# A Helical Minibinder Meets a Cold Shock Domain Protein

Our starting design is a 68-residue minibinder that lays its third helix across its target, a cold shock domain-containing protein from Chloroflexota.

Starting design: QSLEELFRRLREIFRRAGMPERTQRRFLRALRRSIERRESGNLTEEEEERYRILMVYIFNIIEEAELQ

Target: MSSRLRAVTCQRCGSGFVLTTNYLDLLARRGVKVVVPALCPTCFLATGPLRKERGKVKWFDSRKHYGFIITEEGREIFFHEKQILGDGLDGPKEGQVALFHVRYRVEGPEALNVELTRG

Here is the predicted structure of the unmutated complex.
């Protein structure tokens, strides 16, 4: 019985880790949505859906309904207009301070529950 | 009922794998909270995804321990 291995690079710390794919294959066979971890166990345990991060709106395109937030560390994080909390007056503006949760997927991070402040 | 038996087995597996005690406690705490919230039926989409990822890590650890 052989186990397939998958190498994954942690999207928060950059460390590599390895997963066996047997459980992921089982889920796929049962038609359950397969979620491949994008974080190493240490970073996963240190982060959670309730921990907000801070950045500034880099740009937003109202025609495309998305934009990017840049953190102090220089990471660019995608966000869709639908994730903006509240009514929003004029939509996101470059340089505006944003507070958000980050959802990590292998295709990249996305900002969720985006709160914009005047500033 | 079988939850306490699962946790007892997981602690043994983690100990045998040489996992630091602090990491063991954090893993088990995260797992227990996820199970309790799942039983309450109040999971958000993000919490459900987090539970699924936690299960991936746990099964990976179990499988590695069984190969040794």
């Amino acid at each position: 019985m052989s186990s397939r291995l998958r190498a994954v690079t942690c999207q928060r710390c950059g460390s590599g880790f390895v997963l066996t794919t047997n459980y992921l294959d089982l889920l796929a066979r049962r038609g359950v949505k397969v979620v491949v971890p994008a974080l190493c166990p240490t970073c996963f345990l240190a982060t959670g859906p309730l921990r907000k991060e801070r950045g500034k709106v880099k740009w937003f395109d109202s025609r495309k309904h998305y934009g990017f937030i840049i953190t102090e560390e220089g990471r660019e994080i995608f966000f869709h207009e639908k994730q903006i909390l509240g009514d929003g007056l004029d939509g996101p503006k470059e340089g505006q301070v944003a507070l958000f949760h980050v959802r990590y997927r292998v295709e990249g991070p996305e900002a969720l529950n985006v709160e914009l402040t005047r500033g | 009922q079988s939850l306490e038996e699962l946790f007892r087995r997981l602690r043994e597996i983690f100990r045998r794998a040489g996992m630091p005690e602090r990491t063991q406690r954090r893993f088990l705490r995260a797992l227990r909270r996820s199970i309790e919230r799942r039983e309450s039926g109040n999971l958000t989409e993000e919490e459900e995804e987090r539970y699924r990822i936690l299960m991936v890590y746990i099964f990976n650890i179990i499988e590695e321990a069984e190969l040794q």

Mid-helix, binder Ile53, Leu54, Val56 and Tyr57 cover a hydrophobic surface that includes target Tyr23, Pro37 and Phe44. Polar contacts flank this patch, while the binder's second helix leans on target Pro41 and Leu45. Every structure and outcome here comes from computation rather than laboratory measurement.

We compare each mutant with the incumbent, the best design so far.

## 1. F59K

Binder Phe59 rests against target Tyr23. With F59K, predicted binding is far down against the incumbent, and the mutant has no reliable placement. Lysine is probably a poor stand-in for one aromatic ring meeting another.

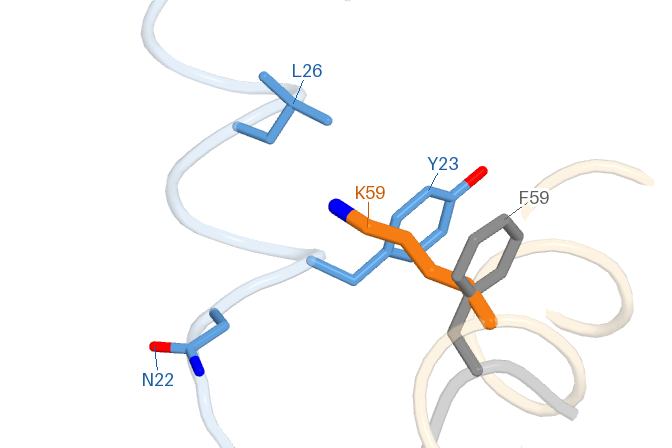
F59K overlaid on the earlier pose, with the old side chain gray, the new one orange, and target Asn22, Tyr23 and Leu26 blue. In every panel, a dashed line is a polar contact in that particular model; a bond that most other predictions lack is treated as absent in the text.

## 2. R50W

Let's talk about R50W. Binder Arg50 touches target Phe44 and Pro49 and hydrogen-bonds to the backbone of target Phe44 and Thr47. The substitution helps predicted binding, and we carry it forward.

Trp50 spreads over target Phe44, Leu45, Gly48 and Pro49, hydrogen-bonding to Thr47 and the Gly48 backbone. Binder Glu46 also gains a hydrogen bond to target Asn113. A broad ring likely suits this mostly nonpolar patch better than a flexible, charged chain.

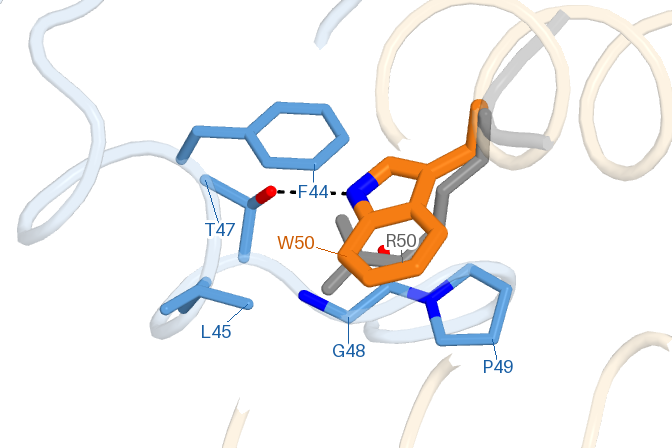
R50W beside target Phe44, Leu45, Thr47, Gly48 and Pro49.

## 3. R26Y and N60E

Binder Arg26 touches target Leu45, while binder Asn60 meets target Leu19 and hydrogen-bonds to Thr20. Swapping in R26Y and N60E leaves a far weaker predicted binder.

Both new residues keep those partners, but binder Phe27 loses target Pro41, and binder Trp50 loses target Leu45 and Thr47. A bulky ring or a longer, charged side chain may unsettle the fit; we cannot separate the two.

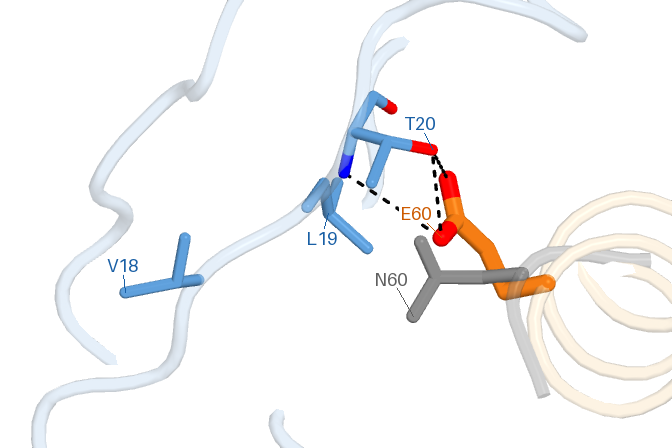
N60E beside target Val18, Leu19 and Thr20.

## 4. E46S

Binder Glu46 lies against target Leu112 and hydrogen-bonds to Asn113. Given E46S, predicted binding stays about level, so the incumbent stands. Serine only grazes these residues, and binder Trp50 loses its bond to the target Gly48 backbone, suggesting that those interactions contribute little.

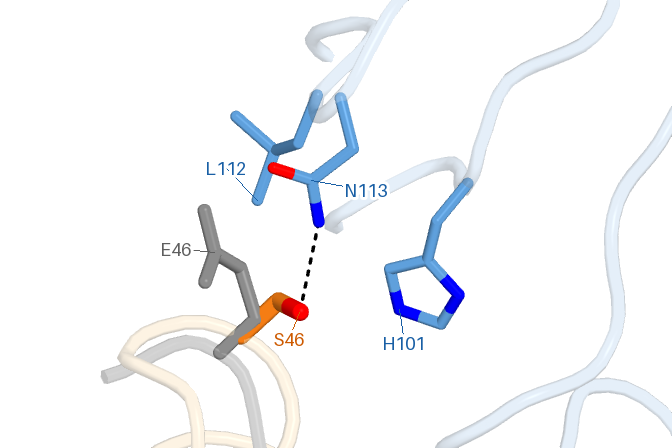
E46S near target His101, Leu112 and Asn113.

## 5. W50F and I53F

Now we make W50F and I53F. Binder Trp50 covers the patch around target Phe44 and Pro49, and binder Ile53 touches target Val35, Pro37 and Phe44. The outcome is a large decline in predicted binding.

Phe50 loses target Leu45 and the tryptophan's hydrogen bonds. Phe53 keeps the isoleucine's partners, but the binder shifts, perhaps to make room for the ring.

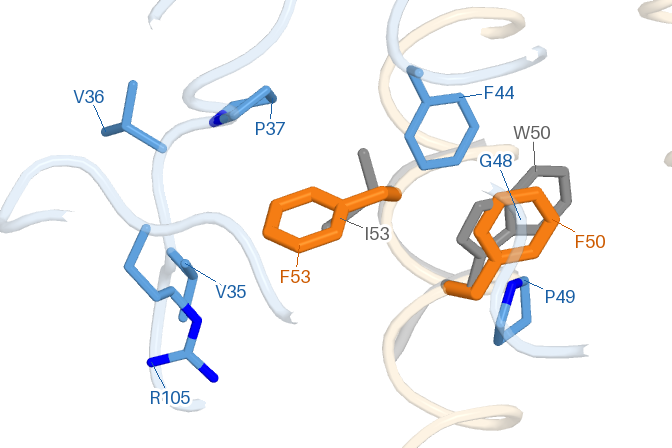
W50F and I53F among target Val35, Pro37, Phe44, Gly48 and Pro49.

## 6. M55E

Binder Met55 only brushes target Tyr23. With M55E, the design is expected to bind much as before, and we keep methionine. Glutamate makes the same glancing contact, so its charge can probably stay in water.

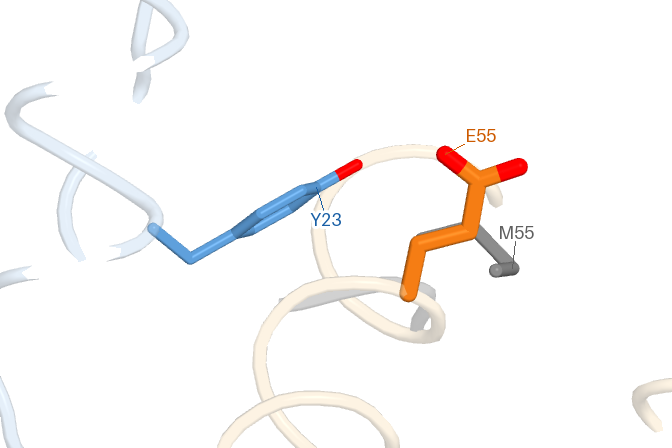
M55E near target Tyr23.

## 7. E45W and W50T

Binder Glu45 has no consistent partner, whereas binder Trp50 lies across target Phe44, Leu45, Gly48 and Pro49. With E45W and W50T, predicted binding is down.

Trp45 reaches target His101, Leu112 and Asn113, but Thr50 retains only target Phe44. Nearby contacts rearrange, and binder Glu49 loses its salt bridge to target Arg105. The added packing apparently cannot repay these losses.

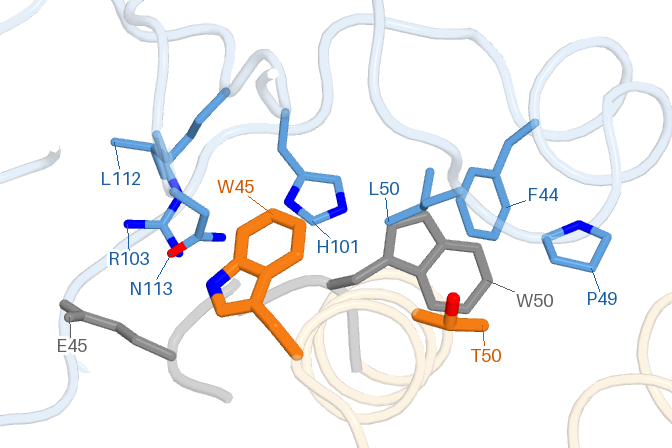
W50T and E45W with target Phe44, Pro49, His101, Leu112 and Asn113.

## 8. A30L and W50F

Let's consider A30L with W50F. Binder Ala30 makes no lasting contact, and binder Trp50 covers the target's Phe44 patch. The pair hardly changes predicted binding and is not kept.

Leu30 skims target Leu45 and Pro49, Phe50 holds target Phe44, Gly48 and Pro49, and binder Phe27 loses target Pro41. An aromatic ring at 50 may therefore suffice. That casts suspicion on I53F in mutant 5, although Leu30 could be compensating here.

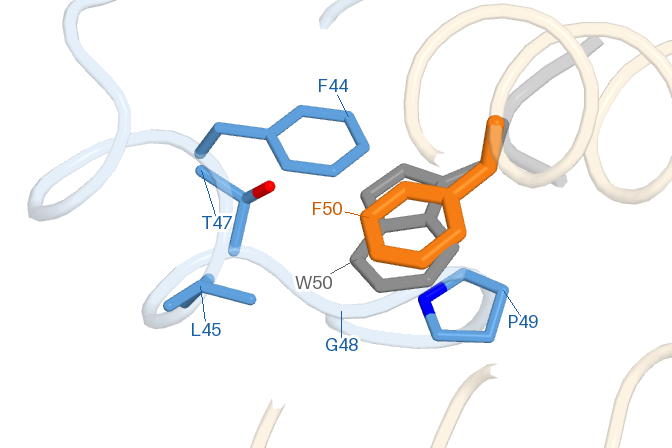
W50F beside target Phe44, Leu45, Thr47, Gly48 and Pro49.

## 9. E64D and L67V

Binder Glu64 and Leu67 lightly touch target Val18 and Ser3, respectively. Swapping in E64D and L67V leaves a weaker predicted binder.

Neither shorter residue holds a contact, and binder Arg26, Phe27 and Glu46 lose interactions farther away. Aspartate and valine both favor helices less than the residues they replace, which might explain the distant effects.

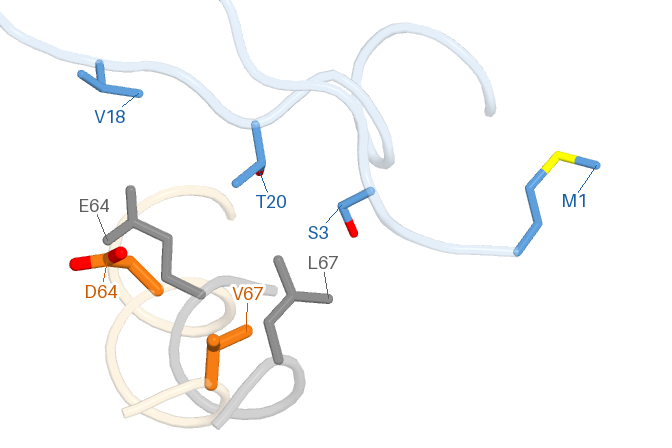
E64D and L67V near target Met1, Ser3, Val18 and Thr20.

## 10. N60Y and E63L

Binder Asn60 hydrogen-bonds to target Thr20, and binder Glu63 to target Ser3, Thr20 and Asn22. Given N60Y and E63L, predicted binding drops steeply, with no dependable pose. Plausibly, tyrosine is too bulky for this polar network, and leucine's side chain cannot join it.

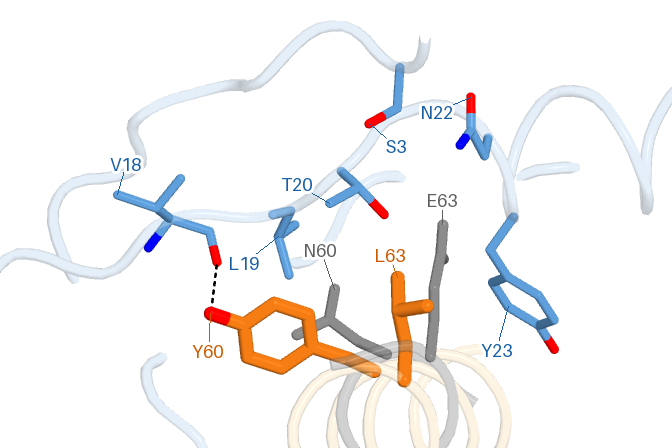
N60Y and E63L with target Ser3, Leu19, Thr20 and Asn22.

## 11. E63D and L67M

Next come E63D and L67M. Binder Glu63 bonds to target Ser3, Thr20 and Asn22, while binder Leu67 just reaches target Ser3. The outcome for predicted binding is an improvement, and both substitutions join Trp50 in the incumbent.

Asp63 bonds only to target Thr20, and Met67 now settles against that same threonine. Binder Trp50 loses its bond to the target Gly48 backbone. A snug fit around Thr20 may outweigh the lost hydrogen bonds, though neither substitution can take sole credit.

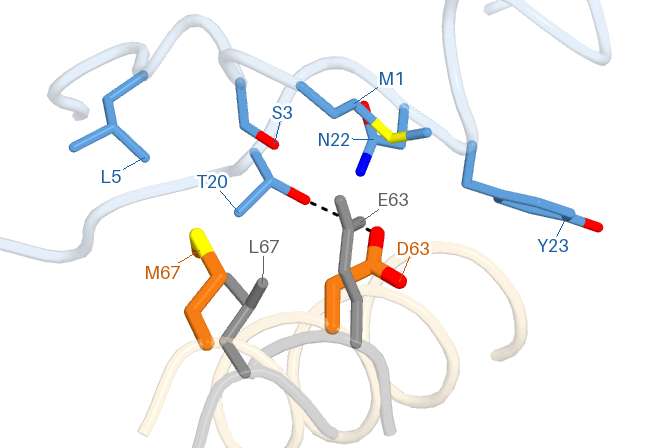
E63D and L67M near target Ser3, Thr20 and Asn22.

## 12. T23S and M55K

Binder Thr23 grazes target Leu45, and binder Met55 grazes target Tyr23. With T23S and M55K, the design is predicted to bind far less avidly, and no convincing complex emerges. Such faint original contacts do not explain so large a loss.

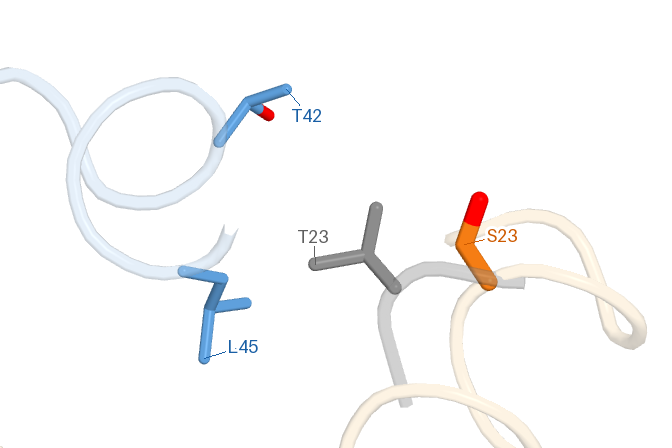
T23S overlaid on the earlier pose, near target Thr42 and Leu45.

## 13. L54W and V56L

Binder Leu54 sits on target Phe44, and binder Val56 nestles among target Tyr23, Leu24 and Pro37. L54W and V56L send predicted binding far down, leaving the placement uncertain. Both preserve hydrophobic character while adding volume, so crowding is a likely cause.

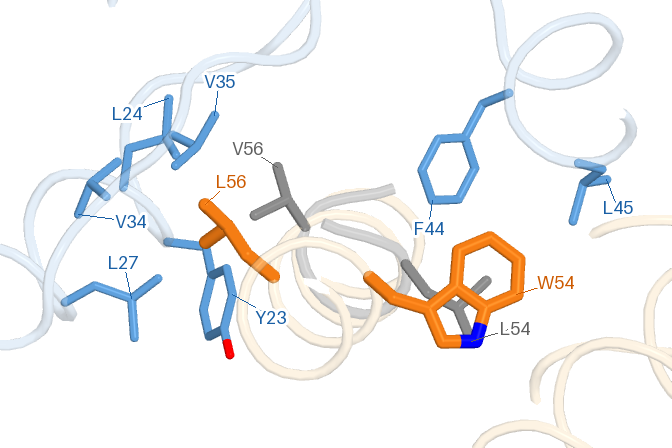
V56L and L54W overlaid on the earlier pose, with target Tyr23, Leu24, Val35, Phe44 and Leu45.

## 14. Y51F

Let's turn to Y51F, where binder Tyr51 rests on target Pro49. Removing the hydroxyl hurts predicted binding. Phe51 still meets that proline, while distant binder Met67 loses target Thr20. The local contacts offer no clear explanation.

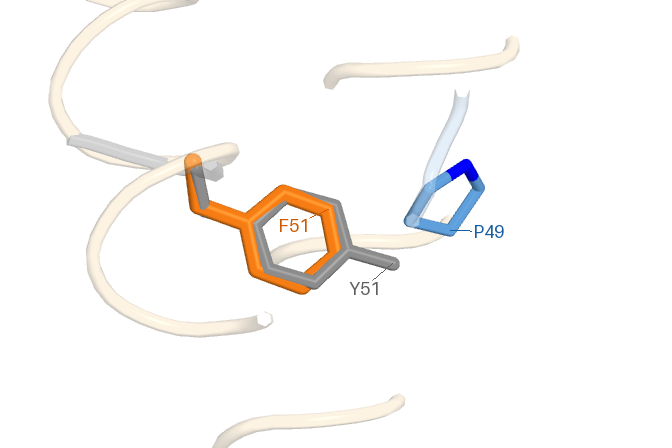
Y51F beside target Pro49.

## 15. T23E and M55T

Binder Thr23 and Met55 lie at the fringes of target Leu45 and Tyr23, respectively. Swapping in T23E and M55T leaves a much weaker predicted binder.

Glu23 skims target Pro41 and Thr42, Thr55 presses on target Tyr23, and binder Met67 loses target Thr20. Charge beside a nonpolar patch or a branched threonine within the helix could be costly, but the contacts do not settle it.

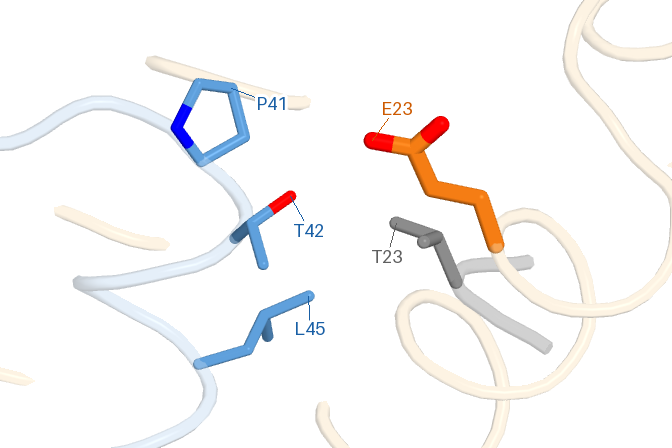
T23E near target Pro41, Thr42 and Leu45.

## 16. E49P and F59Y

Binder Glu49 touches target Val35 and forms a salt bridge with Arg105; binder Phe59 meets target Tyr23. Given E49P and F59Y, predicted binding drops sharply, with no trustworthy pose. Proline removes the charge and may distort the helix, though the added hydroxyl at 59 could also contribute.

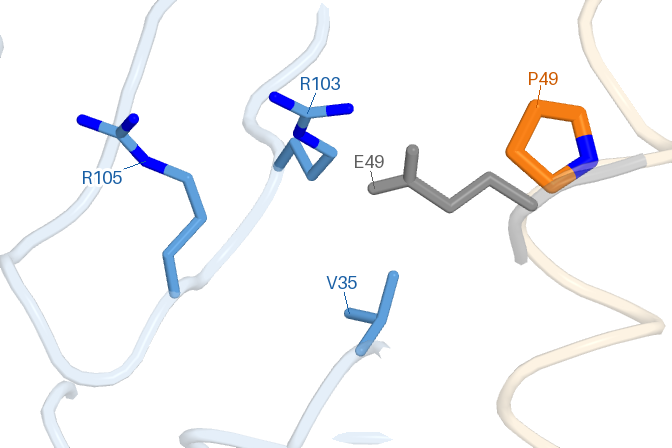
E49P with target Val35, Arg103 and Arg105.

## 17. Y57H

Here the substitution is Y57H. Binder Tyr57 touches target Pro37, Cys40, Pro41 and Phe44 and hydrogen-bonds to the Leu39 backbone. The outcome is an improvement in predicted binding, and we keep it.

His57 gives up target Cys40 but preserves the other contacts, including the hydrogen bond. The smaller polar ring may do the same job with an easier fit.

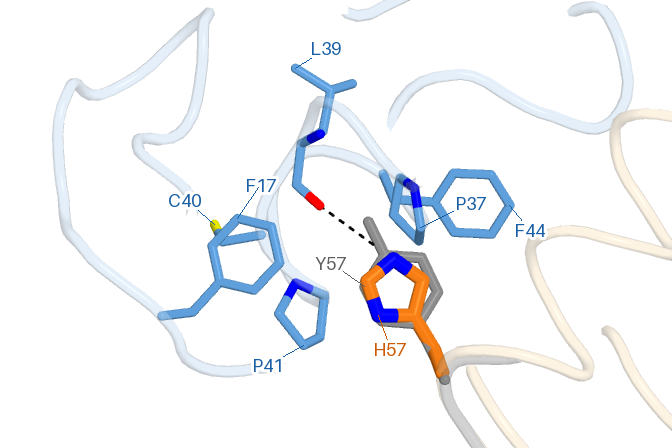
Y57H among target Phe17, Pro37, Leu39, Cys40, Pro41 and Phe44.

## What this target wants

The best design overall carries R50W, Y57H, E63D and L67M. It is predicted to bind far better than the start, through a confidently modelled interface.

Final design: QSLEELFRRLREIFRRAGMPERTQRRFLRALRRSIERRESGNLTEEEEEWYRILMVHIFNIIDEAEMQ

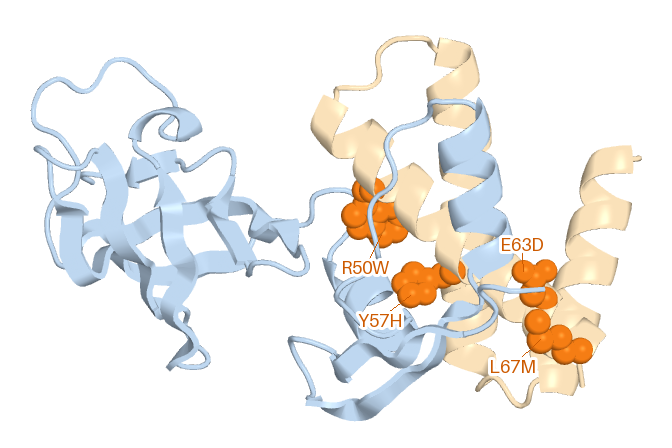
The final complex, with the target pale blue, the binder pale orange, and side chains that differ from the start as orange spheres.

The predictions favor a binder helix with a closely fitted hydrophobic center: Ile53, Leu54 and Val56 over the target's Tyr23, Pro37 and Phe44 surface, supported by binder Arg26 and Phe27. Around that center they favor rings. Binder position 50 suits a broad aromatic such as tryptophan, 51 prefers tyrosine to phenylalanine, and 57 suits a compact, hydrogen-bonding histidine, while Phe59 stays against target Tyr23.

At one end, the favored design keeps binder Glu49 paired with target Arg105. At the other, binder Asn60, Asp63 and Met67 surround target Thr20 with short polar groups and flexible packing. Serine at binder position 46 and glutamate at 55 appear tolerated.

The predictions argue against lysine at binder position 59. Less certainly, because these substitutions come in pairs, they discourage extra bulk at 53, 54, 56 or 60, a small residue at 50, proline at 49, shortening 64 and 67, and changing 23 and 55 together.